A phenylalanine near the C terminus marks this site on a bacterial GIY-YIG domain-containing protein, where a nanobody is modelled against helices, strands and the tail of the chain. All structures and changes in binding described here are computed, and none has been measured.

The target: MTYYVYIIQSQKNESYYIGTTRNLSDRIERHNQGRSKFTKAKRPWKLVYSKEYPDRSSAMKREYAIKRRKSKDYISKLIEEFSSG

The starting nanobody: AVQLQASGGGFVQPGGSLRLSCAASGFTISDGVIGWFRQAPGKEREFVSYIRVIVDQIYYADSVKGRFTISRDNSKNTVYLQMNSLRAEDTATYYCAKSPGGGKRISASGYDYWGQGTQVTVSS

Predicted complex (target, then binder):
């Protein structure tokens, strides 16, 4: 089953939120509708990175790896990868 | 199971048009990255176009810019390639493929699921 690791950027203050989901479009809509307590105050949010994983374990490992880095430079590298061809 | 099926190929004269379809199953194209590639006999697969549907990010190979247009219909889970002003060098088997969304979207190595191809022949 396909899972997505994603990064969204607040258009209010440019902060990032990193998550994992099975339904990427629906999850981003949910964040922007204020249906998640951790993201509702900083709406609206823009998708700036995503990548598919074949299972939940590999997606969760990747999510935690990005979070553990605590690096805006690393997030910027991922965003460049997402936006380039 | 992820499956992709390209269709819509055929014979056409130079200057003509064809529209290819890539019907997807096993995933929702609205969250996906779909690419078109082509392969002429004796050559490697060549990038044509891709779309990252969720943000409408679209990219074309230089050789097809202005002549080919990629589009999608999410309700039919289908991506299209409109090919106009066709030339003899466009003759190839055309494939659609799915990427997990990482880098190398203009390279065949960046795609992990491939459909069977559809033949396009441009000949006078």

Residues are numbered sequentially along each chain, not by an antibody scheme. Every change is made in the binder, on the best design so far.

What does S30N/P100Q do, given that S30 in CDR1 grazes target S25 and P100 in CDR3 shares a backbone hydrogen bond with target E52? The mutant scores below the start. N30 hydrogen bonds to target S25 and Q100 keeps the backbone bond, so the contacts do not explain the drop.

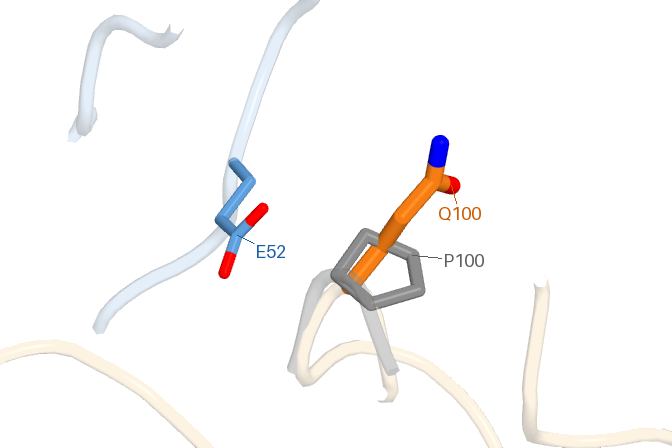
P100Q beside target E52, with the old side chain gray, the new one orange and the target blue. Throughout, dashed lines are the polar contacts of just the one model drawn; the text follows the consensus of the predictions, so the two can differ.

What about P100G/G103N, which replaces that proline and a glycine whose backbone bonds to target E81? Predicted affinity is far lower, and the binder cannot be placed reliably. Removing a rigid residue and a flexible one together may reshape CDR3.

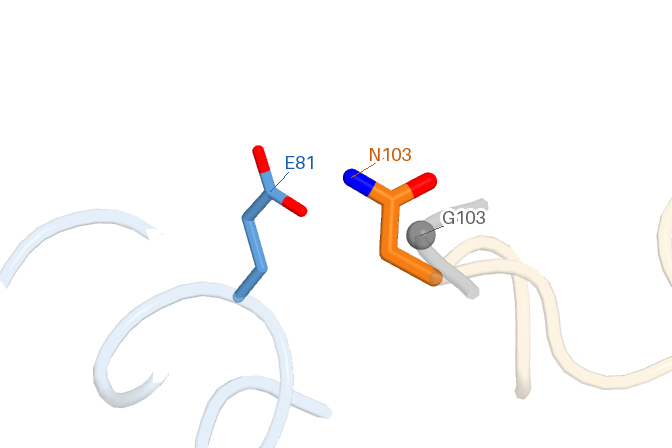
G103N beside target E81.

In CDR2, R52 rests against target F82 and bonds to its backbone, while K98 in CDR3 forms a salt bridge with target E52. How does R52W/K98N fare? It is computed to be highly unfavorable, with no dependable pose. Either lost side chain could be responsible.

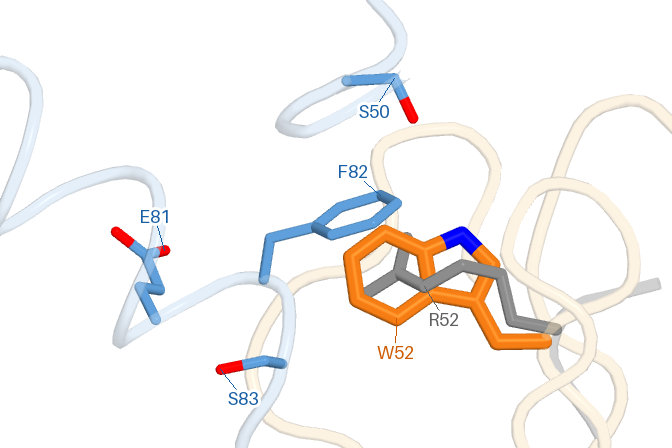
R52W laid onto the earlier design's pose, near target S50, E81, F82 and S83.

Y50 lies against the target's terminal G85, and G103 bonds to target E81. What follows from Y50Q/G103R? Predicted affinity decreases. Q50 has no lasting contact, R103 only brushes target G85, and binder Q57 and R105 lose bonds to the target backbone, suggesting a loosened hold on its last helix.

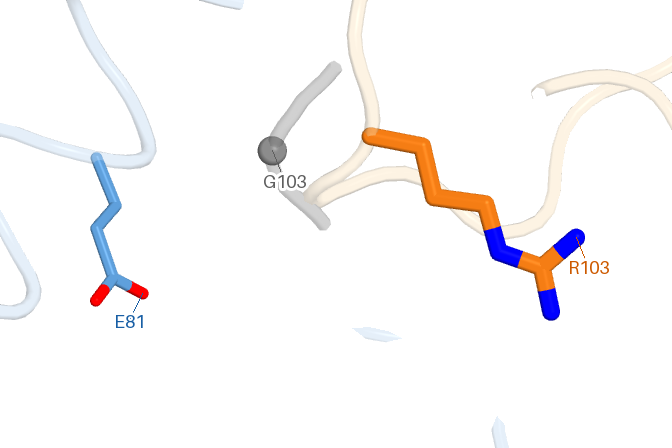
G103R near target E81.

What happens with V55I/I106R, where V55 sits against target L47 and F82, and I106 against target G85? The mutant scores above the start, and both changes are carried forward. I55 keeps the same partners, R106 skims the target's tail, and binder R52 gains a bond to target S50. Isoleucine may fill the hydrophobic patch more fully, though neither change is tested alone.

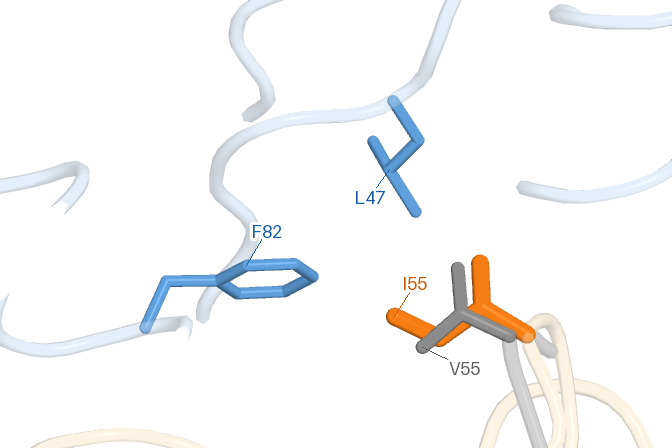
V55I with target L47 and F82.

S30 still only grazes target S25. How does S30K compare? Predicted affinity increases, making this the best design so far. K30 forms a salt bridge with target D26, and pairing those opposite charges probably accounts for the gain.

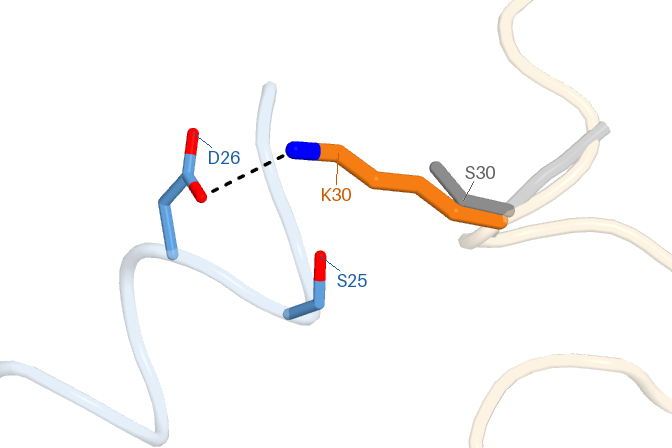
S30K with target S25 and D26.

And a lysine in CDR3, G102K, where the glycine lightly touches target K51 and E81? This is expected to hurt badly, and no reliable pose emerges. There may be too little room for a long side chain, and target K51 could repel its charge.

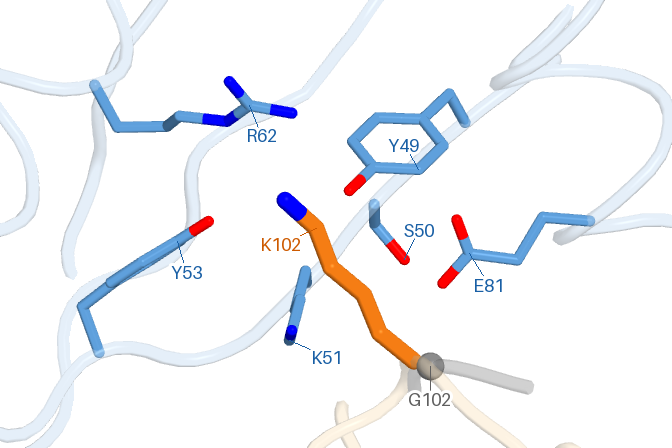
G102K laid onto the earlier design's pose, among target Y49, S50, K51, Y53, R62 and E81.

Q57 hydrogen bonds to the backbone of target F82 and S83, while S99 brushes target E52. Where does Q57Y/S99T land? It scores below the best design so far. Y57 trades those bonds for packing against target G85, and T99 behaves much like serine. The trade probably costs more than a new bond from binder Y50 to target S84 returns.

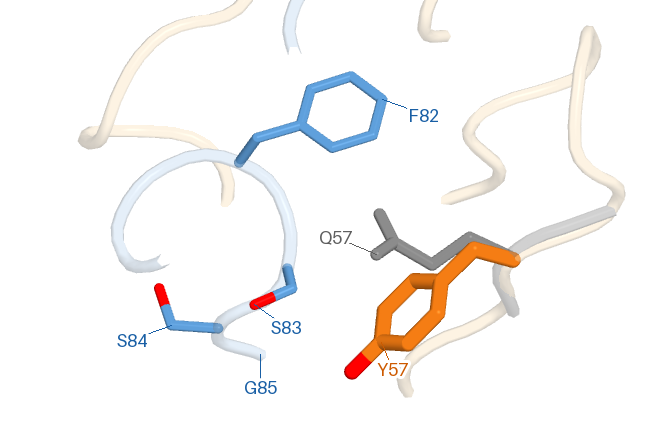
Q57Y with target F82, S83, S84 and G85.

How much does S99M matter, given serine's faint contact with target E52? Predicted affinity falls sharply. Methionine touches that glutamate just as faintly, but binder Q57 and G103 lose bonds to target F82 and E81. The added bulk may shift how the loops sit.

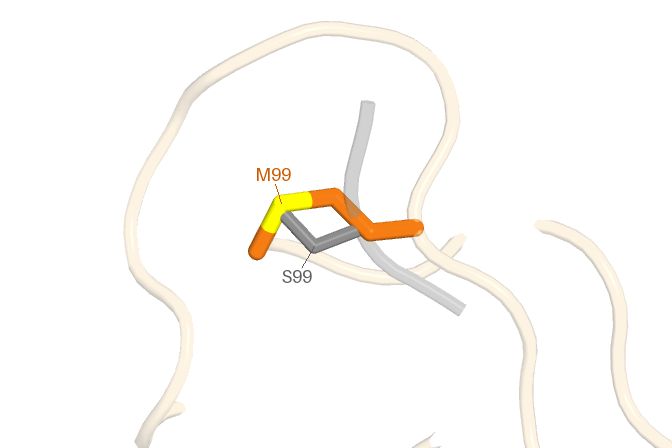
S99M, with no target residue close enough to draw.

What of Y50Q alone, now that Y50 only skims target G85? The change is computed to be strongly unfavorable. Q50 skims the same residue, yet binder G103 and R105 lose their bonds to the target's last helix. The aromatic ring may serve as a support for CDR3.

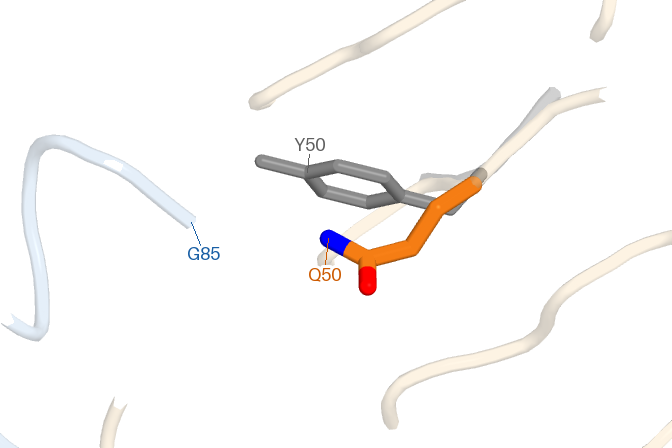
Y50Q beside target G85.

R52S/G101Y replaces the arginine on target F82 and a glycine that grazes target S50. Which way does it go? It scores far below the best design so far, without a trustworthy pose. Serine probably cannot match arginine's reach, and tyrosine may crowd the target strand.

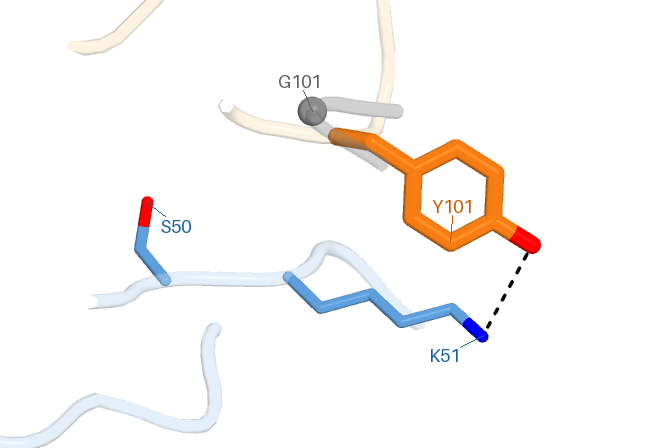
G101Y with target S50 and K51.

With I55 resting on target F82 and S99 at the edge of target E52, what comes of I55L/S99D? Predicted affinity is much lower. Both contacts persist, but binder Q57 and G103 lose their hydrogen bonds. Leucine's different branching could be at fault, as could an aspartate close to a glutamate.

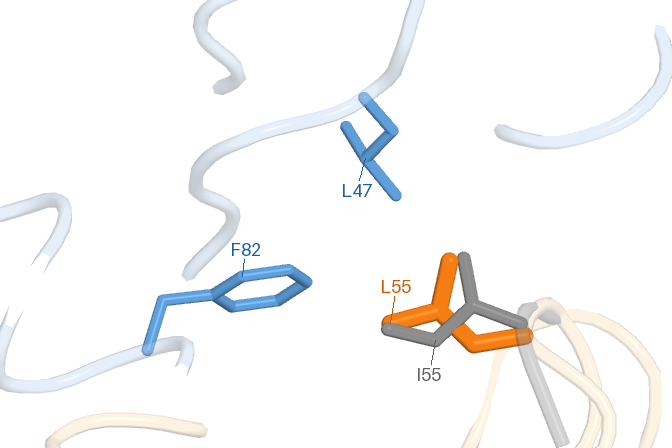
I55L with target L47 and F82.

What if I55F puts a ring where isoleucine meets target F82? This is expected to hurt considerably. F55 contacts target L47 and F82, and binder G102 gains backbone bonds, but Q57 and G103 again lose theirs. The larger side chain may push neighboring Q57 out of position.

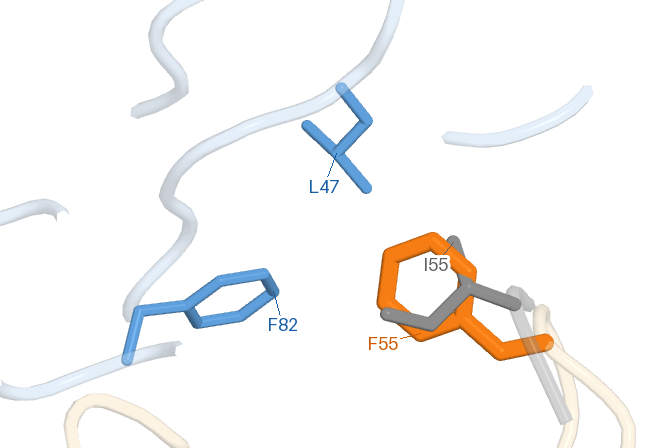
I55F with target L47 and F82.

P100 bonds to target E52 through its backbone, so what does P100N do? Predicted affinity decreases steeply. N100 loses that bond, and binder Q57 loses its bond to target F82. Proline probably holds the loop in a useful shape, which would fit the earlier glutamine and glycine mutants too.

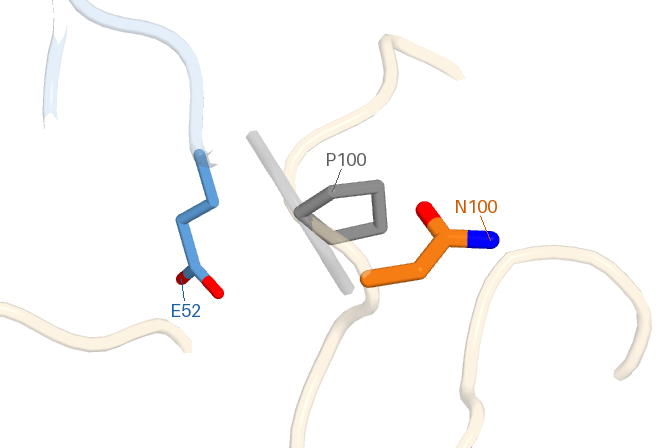
P100N beside target E52.

How does Y50L fare, with leucine replacing the ring that skims target G85? It scores below the best design so far. L50 makes no consistent target contact, and so small a difference explains little. The penalty is milder than with Y50Q alone, perhaps because leucine preserves some hydrophobic support.

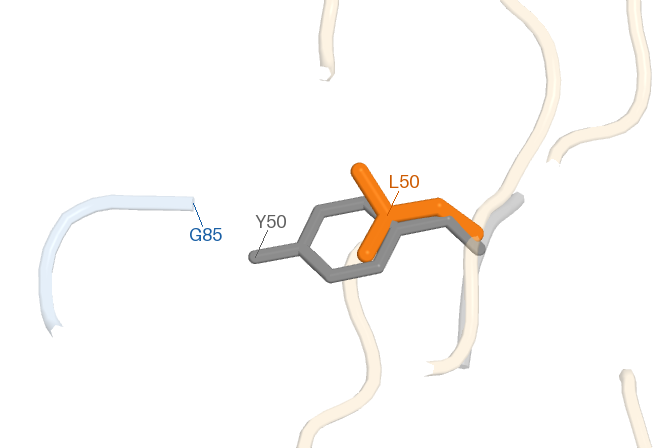
Y50L beside target G85.

R52 holds target F82, and R106 now bonds to the backbone of target S84. What is the effect of R52F/R106Q? It is computed to be very unfavorable. F52 still lies against target F82, but both arginines' hydrogen bonds are gone, along with others nearby. Packing alone may be insufficient at position 52, although the two changes cannot be separated.

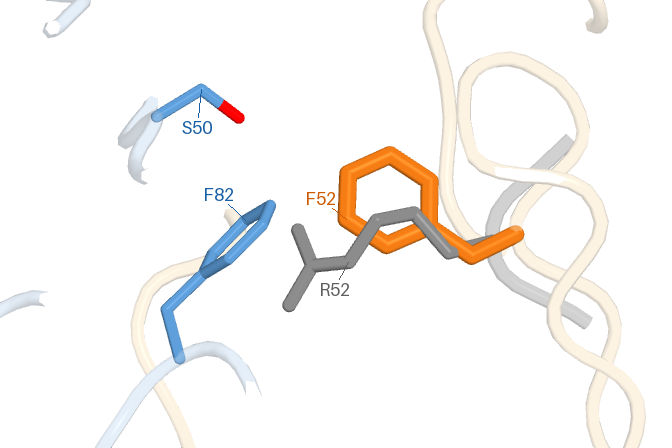
R52F with target S50 and F82.

G32 grazes target E52, while R105 bonds to the backbone of target E81, F82 and G85 and leans on that glycine. What does G32S/R105V bring? Predicted affinity is higher, and both changes are kept. S32 brushes target Y4 and E52, and V105 retains only the packing. Binder G103 loses its bond, but G102 gains a backbone bond with target S50 and I55 regains target L47. The loops may settle better against the target strand, through either change or both.

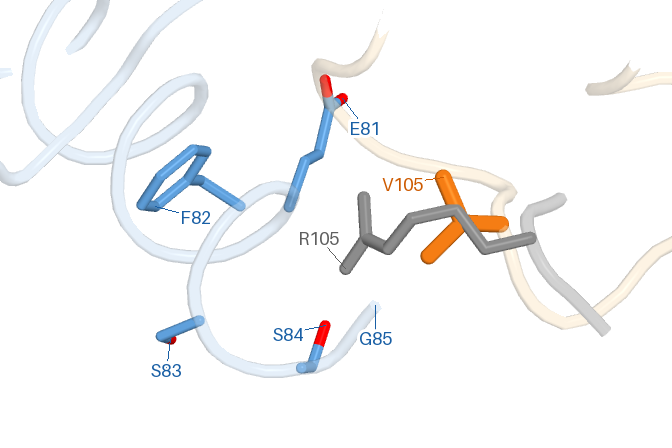
R105V with target residues E81 through G85.

What happens when K98S shortens the lysine paired with target E52? Predicted affinity drops a long way. S98 has no stable contact, and binder P100 and G102 lose their backbone pairing with target E52 and S50, though G102 finds other bonds. The salt bridge seems to anchor CDR3 along the strand.

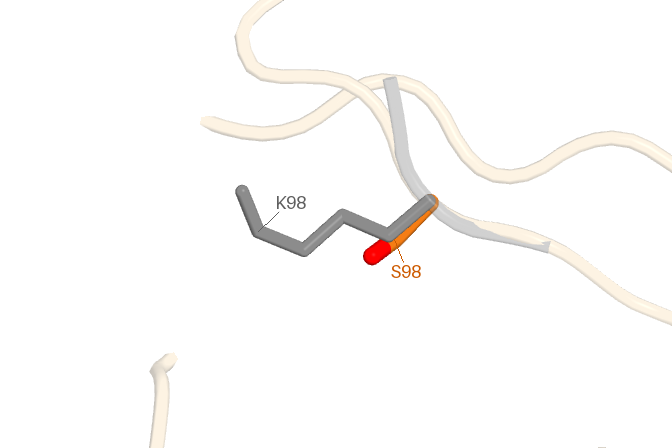
K98S, with the old binder laid onto the new pose and no target residue close enough to draw.

The best design overall carries S30K/G32S/V55I/R105V/I106R. It scores far above the start, and its interface is predicted with confidence.

Its sequence: AVQLQASGGGFVQPGGSLRLSCAASGFTIKDSVIGWFRQAPGKEREFVSYIRVIIDQIYYADSVKGRFTISRDNSKNTVYLQMNSLRAEDTATYYCAKSPGGGKVRSASGYDYWGQGTQVTVSS

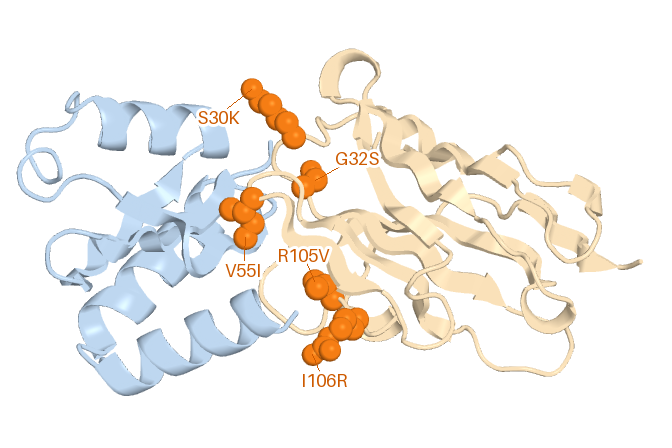
The final complex, with the target pale blue, the binder pale orange and side chains that differ from the start as orange spheres.

So what does this target want? The predictions favor lysines at binder positions 30 and 98, facing target D26 and E52. They favor moderate hydrophobic bulk on target L47 and F82, with isoleucine rather than phenylalanine at 55, and long hydrogen-bond donors, R52 and Q57, on the backbone around target F82. Binder D31 and I54 contact target L24 and S25 in the first and final designs, but neither is tested.

In CDR3, the predictions favor proline at 100, a small serine at 99 and glycines at 101 to 103. V105 and R106 suit the target's tail, though each arrives with a partner change. What they disfavor is adding bulk at 99 or 102, replacing Y50 or P100, and giving up the K98 salt bridge or the bond from Q57 to target F82.